Interviewer: The target is L-dopachrome isomerase from Dikarya: MPFLELLTNATLSREQSKELALSLSKTASEILRKPEALISVRVQANEVLTFAGTHDPCFQLRITSLGNLKPDNTILFSKAFADFLKIKIGVENDRGYIVFSDPGYKGTTGAELWGSKHE

The starting binder is an antibody Fv: VH: EVQLVQSGAEVKKPGSSVKVSCKASGGTFRRYAYSWVRQAPGQGLEWMGGINGEYGTANYAQKFQGRVTITADESTSTAYMELSSLRSEDTAVYYCARDDDGEVSLASWGQGTLVTVSS VL: NFMLTQPHSVSESPGKTVTISCTRSSGDIRIAAVYWYQQRPGSAPTTVIYRDDKRPSGVPDRFSGSIDSSSNSASLTISGLKTEDEADYYCQSRDLVLDVYVFGGGTKLTVL

Modelled complex:
């Protein structure tokens, strides 16, 4: 179920954005301990974006994942994702926000939203 | 089922090169990453590098940077590893392995290719 | 990048339980998933644990994996040891920054 949404003002070609999306997908699978087959990644590069009042390179990353977003984990995960972005797109790891959301299991819809709680 | 079939054993002289092939069957070749791992006699597993099947982007362990070239041919579903400037300490079994969508990591392994470097 | 350290060898009697450790030298063990491979003599490795504590289909439930954040380590535990469990065992994780695979040094399990 995890899906990731990256918004950045970093300049990337379309091919660079495709490669980043696949790389982020594999990295997210390792960090979140979720099968990559269940992960979706959206990359929006070349956007108008500010951080701390400037247009210097920055990012926003939203991570929606079920069941693995306790506060101790999300501190560790946010550092890992920020370090990944610094290496991959050259954005400083303190120039963006990483937001974690756990929507919780919501009933009987969708294979990944249908958890063992209802078996 | 996934099968990875490697080329046969080789005997090489110091200073020469070897190119080992790994033919994948089962699944869509470009959806996976392929790694090369070697094992010297009586030693542990050593990751050499890997290649993304979709974009053909290779990544290498620092120890092998400059001596190893990893490539892929989607039309034949085959990954290749070429190691140059061979030394006697390069005598090892060379394995290819496939990363199944980040599920099991190196889930499928080829049978191994013994490369012997001797004068 | 980091190293993964395993004991060189362990041994135990049939029916008993053994635990093989895998300690990460730098960075938190919890940052990336940990995998365990079994290699019998003359054979390619096979996965026995993935994503810290999960078993592939066909791997007996006497194989289990765990993470201990206080010692910065992962562990493979094999209960009800059988002689067929005699093999080399490797842990593996990824350095997510360098995008490389890191293997532990391997542990030879002898079942006496």
């Amino acid at each position: 179920m995890p899906f990731l949404e990256l918004l950045t003002n970093a300049t990337l070609s379309r091919e660079q954005s495709k490669e980043l999306a696949l790389s982020l997908s594999k990295t997210a699978s390792e960090i979140l301990r979720k099968p990559e087959a269940l992960i979706s990644v959206r990359v929006q590069a070349n956007e108008v974006l500010t951080f701390a009042g400037t247009h210097d390179p920055c990012f926003q990353l939203r991570i929606t994942s079920l069941g693995n977003l306790k506060p101790d984990n999300t501190i560790l995960f946010s550092k890992a994702f920020a370090d990944f972005l610094k290496i991959k797109i050259g954005v400083e790891n303190d120039r963006g926000y990483i937001v974690f959301s756990d929507p919780g299991y919501k009933g009987t819809t969708g294979a990944e939203l249908w958890g063992s709680k209802h078996e | 089922e996934v099968q990875l079939v490697q080329s046969g054993a080789e005997v090489k002289k110091p200073g020469s090169s070897v190119k080992v092939s790994c033919k994948a069957s089962g699944g869509t070749f470009r959806r996976y990453a392929y790694s090369w791992v070697r094992q010297a006699p009586g030693q542990g597993l050593e990751w050499m590098g890997g290649i993304n099947g979709e974009y053909g982007t290779a990544n290498y362990a620092q120890k092998f940077q400059g001596r190893v070239t990893i490539t892929a041919d989607e039309s034949t579903s085959t990954a290749y590893m070429e190691l140059s400037s061979l030394r006697s300490e390069d005598t090892a079994v060379y394995y290819c392995a496939r990363d199944d969508d980040g599920e099991v990591s190196l889930a499928s392994w080829g049978q191994g290719t013994l490369v012997t470097v001797s004068s | 990048n980091f190293m993964l350290t395993q004991p060189h060898s362990v041994s135990e009697s049939p029916g008993k339980t053994v635990t093989i450790s895998c300690t990460r030298s730098s960075g938190d063990i919890r940052i990336a998933a940990v995998y365990w491979y079994q290699q019998r003599p003359g054979s390619a490795p096979t996965t026995v644990i993935y994503r810290d504590d999960k078993r592939p289909s066909g791997v007996p439930d006497r194989f289990s994996g765990s993470i201990d954040s206080s010692s910065n380590s992962a562990s493979l535990t094999i209960s009800g040891l059988k002689t067929e469990d005699e093999a080399d065992y490797y842990c593996q994780s990824r350095d997510l920054v360098l995008d490389v695979y890191v293997f532990g040094g391997g542990t030879k399990l002898t079942v006496l």

Where do they meet?

Designer: Mainly on target helices and the loop from Arg33 to Pro35. The light chain, LC, contacts Glu30, Arg33 and a nonpolar patch including Leu76, Ala80 and Ile87. The heavy chain, HC, reaches Leu22 and Glu36. Numbering is sequential along each chain, and residues without HC or LC belong to the target. All structures and shifts in binding here come from computation, not measurement.

Interviewer: What does LC arginine 51 to tyrosine do?

Designer: The predicted effect is strongly positive, and this variant becomes the working design. In CDR-L2, the arginine lies against Arg33 and Pro35. Tyrosine rests on Arg33 and Lys34 and hydrogen bonds to the Lys34 backbone. A neutral ring probably suits this positively charged loop better than another positive charge.

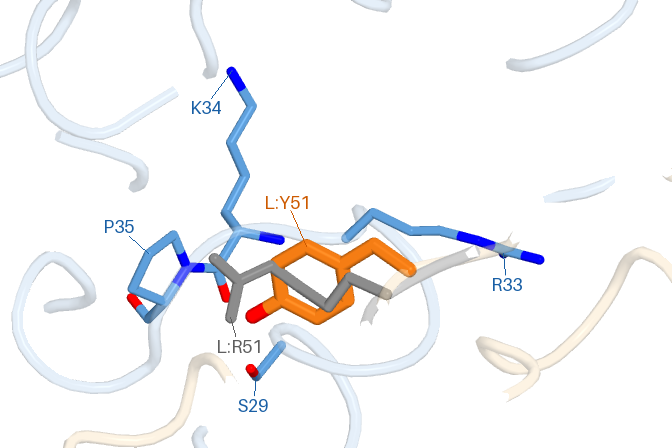
LC arginine 51 (gray) to tyrosine (orange), with target Ser29, Arg33, Lys34 and Pro35 in blue. Only one of the repeated predictions is pictured each time, with dashes for its possible hydrogen bonds; some don't hold up in repeat predictions, and the text doesn't count them.

Interviewer: And HC tyrosine 55 to leucine?

Designer: Its predicted effect is positive, so the substitution joins the working design. The CDR-H2 tyrosine touches Lys18 and Leu22. Leucine keeps both and adds Glu19, while HC Glu54 comes against Leu22. The smaller nonpolar side chain may settle more closely on this helix.

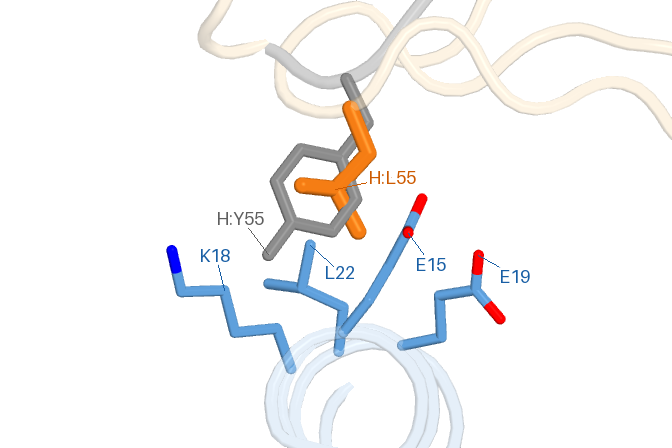
HC tyrosine 55 to leucine, with target Lys18, Glu19 and Leu22.

Interviewer: What about LC valine 97 to leucine?

Designer: The predicted effect is neutral, and valine stays. This CDR-L3 residue exchanges contact with Ile87 for contact with Asp83, apparently an even trade.

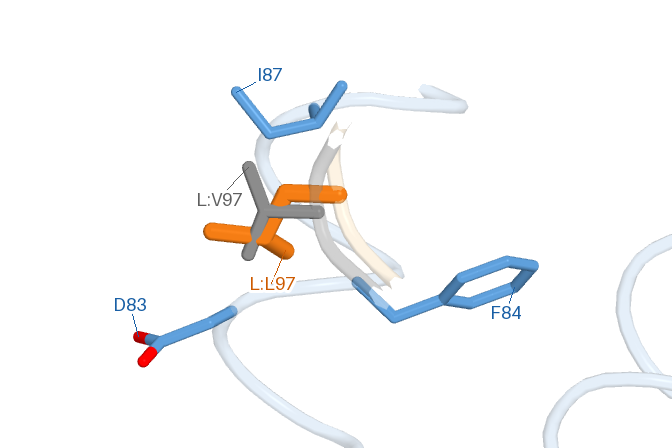
LC valine 97 to leucine, with target Asp83, Phe84 and Ile87.

Interviewer: Next door, LC leucine 96 to asparagine?

Designer: Also neutral in the prediction, so leucine remains. Leucine touches Thr27, Glu30 and Ile31, whereas asparagine keeps only Thr27. Hydrogen bonds form from LC Arg94 to Thr27 and LC Asp99 to Ser23, but those from LC Ile31 to Arg33 and LC Tyr51 to Ser29 disappear, as does the HC Glu54 contact with Leu22. Gains and losses may cancel.

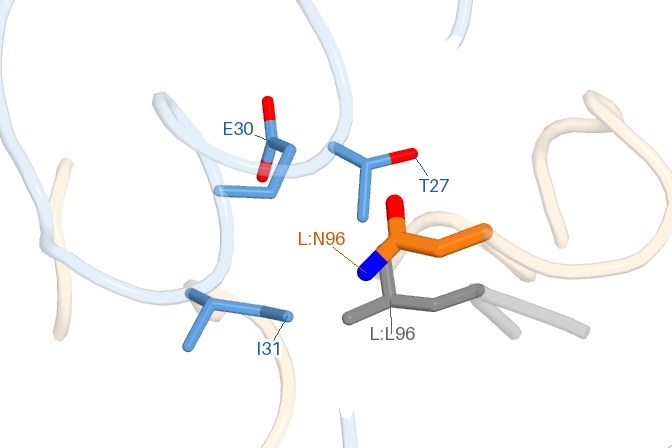
LC leucine 96 to asparagine, with target Thr27, Glu30 and Ile31.

Interviewer: How does LC alanine 33 to serine fare?

Designer: It has a negative predicted effect and is not kept. Both residues make a backbone-to-backbone hydrogen bond from CDR-L1 to Glu30. Serine adds a side-chain bond to that backbone but loses alanine's packing against Arg33. The new bond may not repay that loss and the cost of taking a hydroxyl out of water.

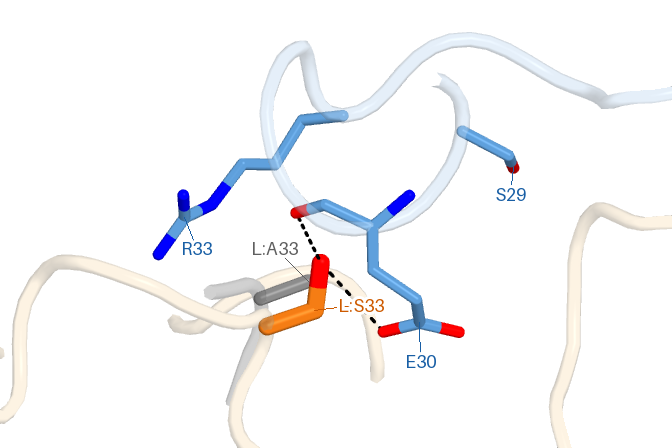
LC alanine 33 to serine, with target Ser29, Glu30 and Arg33.

Interviewer: In the same loop, LC isoleucine 31 to phenylalanine?

Designer: The predicted effect is negative, so isoleucine stays. It sits against Leu76 and Ala80 while its backbone hydrogen bonds to Arg33. Phenylalanine keeps that packing and reaches Lys79, but the hydrogen bond goes. The bulkier ring may push the backbone out of position.

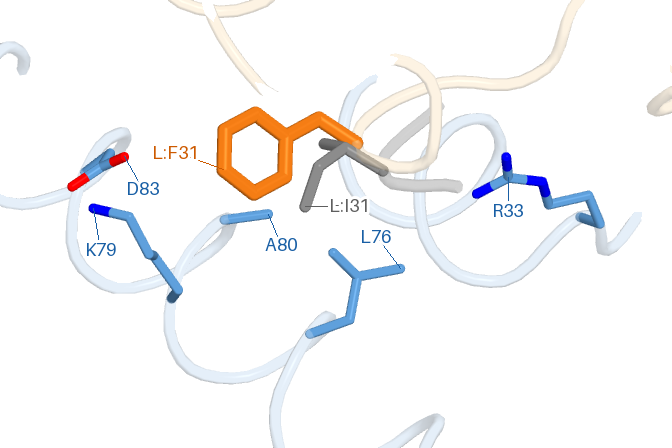
LC isoleucine 31 to phenylalanine, with target Arg33, Leu76, Lys79 and Ala80.

Interviewer: And LC leucine 96 to lysine?

Designer: Here the predicted effect is strongly negative, and leucine is retained. The variant has no reliably modelled placement on the target, so its contacts cannot explain the result. One possibility is that the space beside Thr27, Glu30 and Ile31 accepts leucine or the similarly sized asparagine, but not a long, charged side chain.

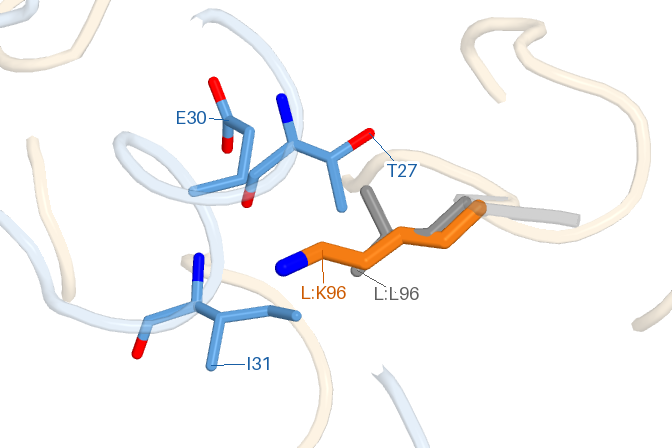
LC leucine 96 to lysine, overlaid on the working design's pose, with target Thr27, Glu30 and Ile31.

Interviewer: What happens with LC arginine 94 to tyrosine?

Designer: Predicted binding is essentially unchanged, and arginine stays. Both side chains lie against Lys26 and Glu30, and tyrosine removes a like-charge pairing with Lys26. LC Tyr101 gains packing and a hydrogen bond with Lys26, and LC Asp99 bonds to Ser23. However, LC Tyr51 loses Ser29 and Pro35, and HC Glu54 loses Leu22, which may offset those gains.

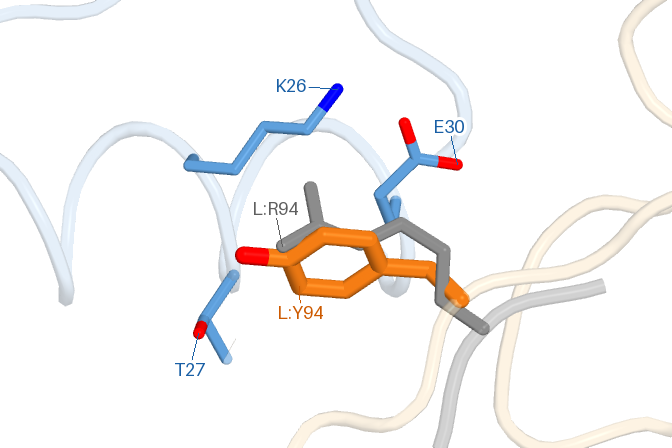
LC arginine 94 to tyrosine, with target Lys26, Thr27 and Glu30.

Interviewer: What about LC tyrosine 51 to serine?

Designer: That has a strongly negative predicted effect, so tyrosine stays. In the working design it spans Arg33, Lys34 and Pro35, hydrogen bonding to Ser29 and the Lys34 backbone. Serine only grazes Arg33. It has a hydroxyl too, but seems too short to deliver it.

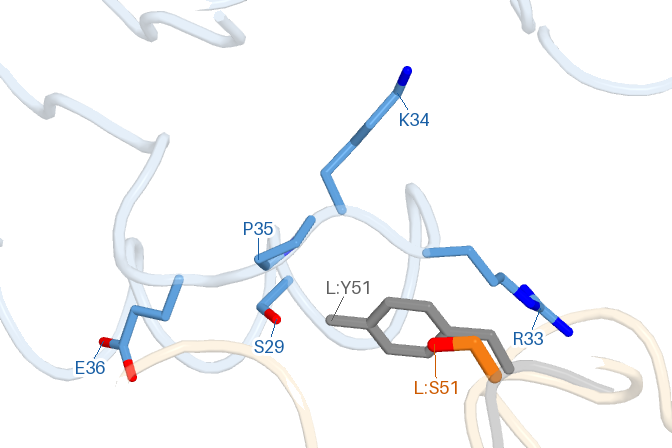
LC tyrosine 51 to serine, with target Ser29 and Arg33 through Glu36.

Interviewer: And LC tyrosine 51 back to arginine?

Designer: The reversal is strongly negative in the prediction and is dropped. Arginine reaches Arg33 and Pro35 but gives up the Lys34 packing and both hydrogen bonds. Length alone appears insufficient.

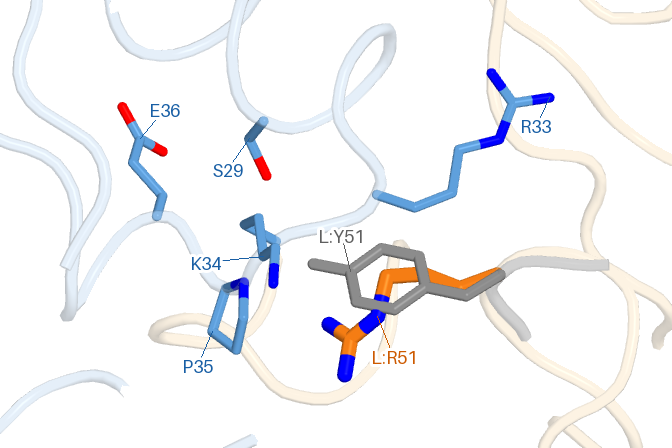
LC tyrosine 51 to arginine, with target Ser29 and Arg33 through Glu36.

Interviewer: LC tyrosine 51 to asparagine?

Designer: Again the predicted effect is strongly negative, and tyrosine is kept. Asparagine retains only the Arg33 contact. Since it and serine are both uncharged, tyrosine's advantage probably goes beyond removing a charge, to a broad ring that holds a hydroxyl within reach of the target.

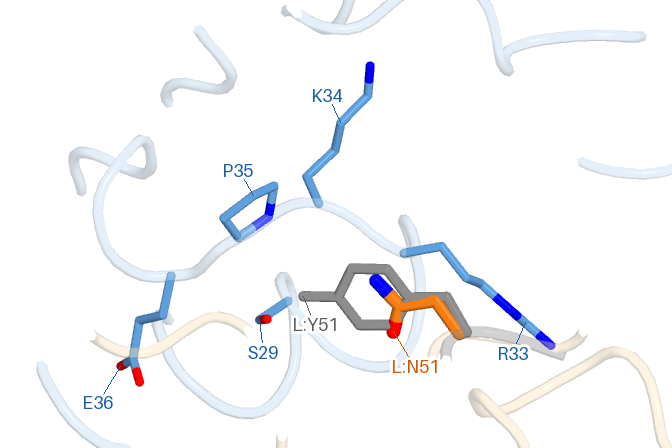
LC tyrosine 51 to asparagine, with target Ser29 and Arg33 through Glu36.

Interviewer: In CDR-H3, what does HC aspartate 101 to asparagine do?

Designer: The predicted effect is positive, and this variant becomes the working design. Before the substitution, aspartate only brushes Ala37. Asparagine makes backbone-to-backbone hydrogen bonds with Glu36 and Ala37, although HC Glu54 leaves Leu22 and LC Tyr51 loses its Ser29 bond. The side chain's role looks indirect: removing a negative charge near Glu36 may let the backbones approach.

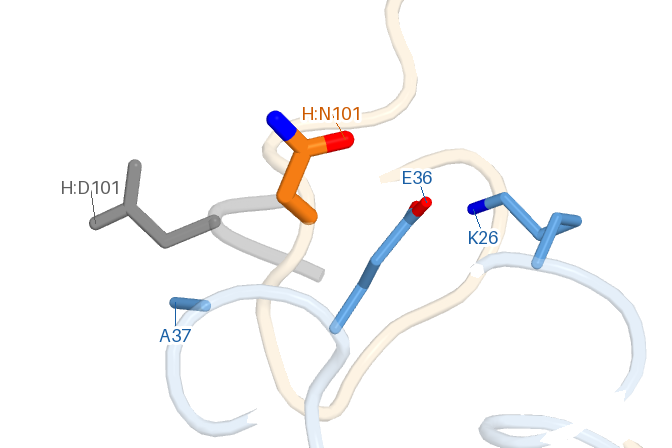
HC aspartate 101 to asparagine, with target Lys26, Glu36 and Ala37.

Interviewer: On that background, how does LC valine 97 to leucine fare?

Designer: Its predicted effect is still neutral, so valine remains. Leucine now keeps Ile87 and adds Asp83 and Phe84. Touching more residues does not necessarily improve predicted binding, and the contacts do not show why it brings nothing here.

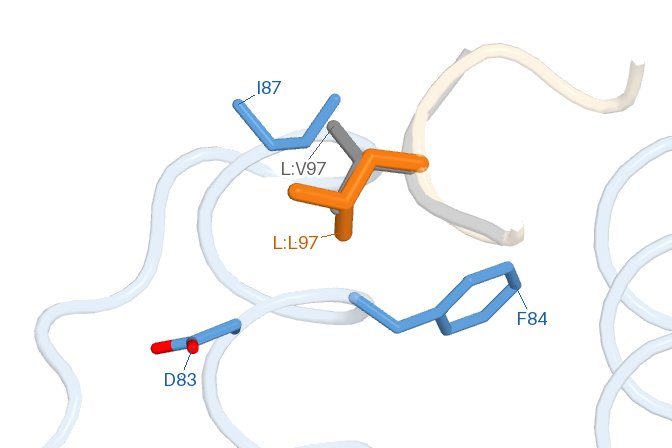
LC valine 97 to leucine, beside target Asp83, Phe84 and Ile87.

Interviewer: And LC arginine 94 to glutamate?

Designer: A strongly negative effect is predicted, and arginine stays. Glutamate might seem a partner for Lys26, but it ends up near the like-charged Glu30 and loses arginine's packing against both. New contacts from LC Tyr101 to Lys26 and HC Glu54 to Leu22 do not compensate. Since tyrosine is tolerated, repulsion and lost packing are likelier causes than a need for positive charge.

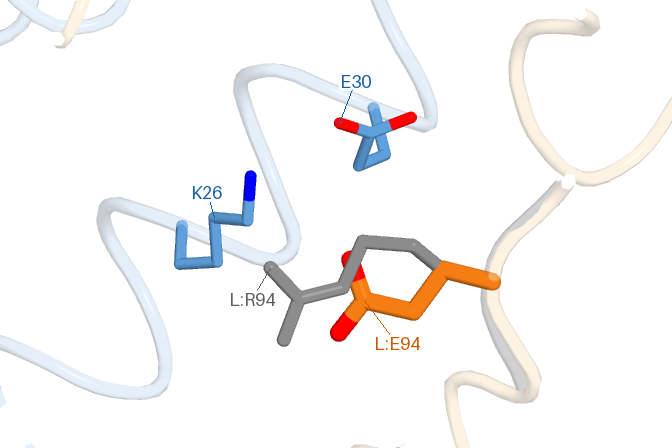
LC arginine 94 to glutamate, with target Lys26 and Glu30.

Interviewer: What about LC alanine 32 to arginine?

Designer: The predicted effect is negative, so alanine is kept. Both hydrogen bond through their backbone to Arg33. Arginine also leans on the target's Ile31, while LC Leu96 loses that residue and touches Lys26 instead. The long side chain may be displacing a neighbour better suited to that nonpolar spot.

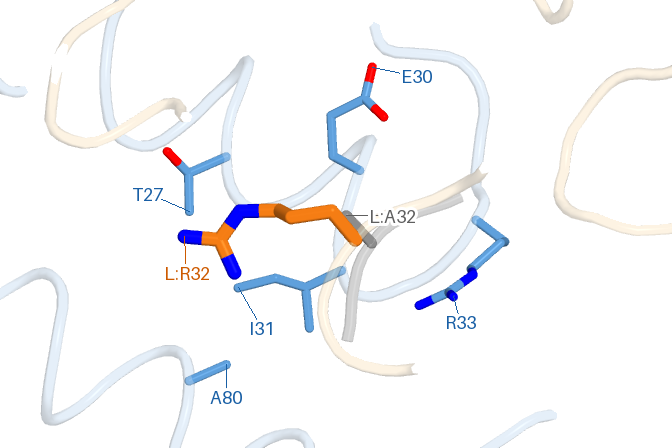
LC alanine 32 to arginine, with target Glu30, Ile31 and Arg33.

Interviewer: Which design comes out best overall?

Designer: The one combining LC arginine 51 to tyrosine, HC tyrosine 55 to leucine and HC aspartate 101 to asparagine. Relative to the start, the predicted effect is strongly positive, and the interface is modelled with confidence. Its sequence is: VH: EVQLVQSGAEVKKPGSSVKVSCKASGGTFRRYAYSWVRQAPGQGLEWMGGINGELGTANYAQKFQGRVTITADESTSTAYMELSSLRSEDTAVYYCARDDNGEVSLASWGQGTLVTVSS VL: NFMLTQPHSVSESPGKTVTISCTRSSGDIRIAAVYWYQQRPGSAPTTVIYYDDKRPSGVPDRFSGSIDSSSNSASLTISGLKTEDEADYYCQSRDLVLDVYVFGGGTKLTVL

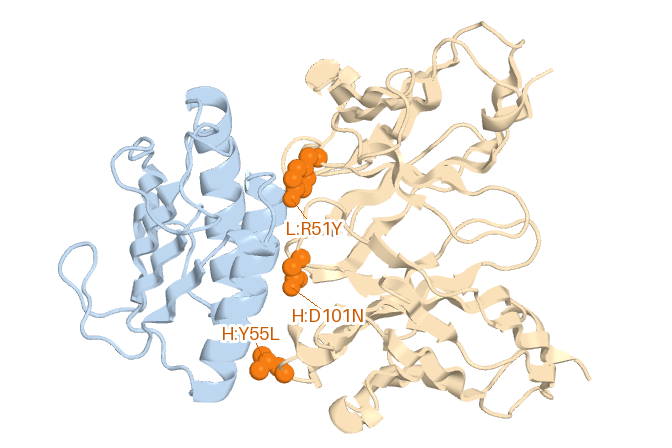
The final complex, with the target pale blue, the binder pale orange and side chains that differ from the start as orange spheres.

Interviewer: So what does this target want from a binder?

Designer: Above all, the predictions favor tyrosine at LC 51, covering Arg33 to Pro35 and bonding to the Lys34 backbone. They also favor leucine at HC 55 against the Leu22 helix, and uncharged asparagine at HC 101 beside Glu36 and Ala37.

In CDR-L1 they favor LC Ile31 on Leu76 and Ala80, with small alanines at LC 32 and 33 where the backbone bonds to Arg33 and Glu30. The model also has salt bridges from LC Asp52 to Arg33 and HC Asp99 to Lys26, and a hydrogen bond from LC Tyr35 to Glu30, though no variant tests them.

CDR-L3 has some latitude: arginine or tyrosine at LC 94, leucine or asparagine at LC 96, and valine or leucine at LC 97. The predictions argue against glutamate at LC 94, lysine at LC 96, extra bulk at LC 31 or 32, serine at LC 33, and short polar residues or arginine at LC 51.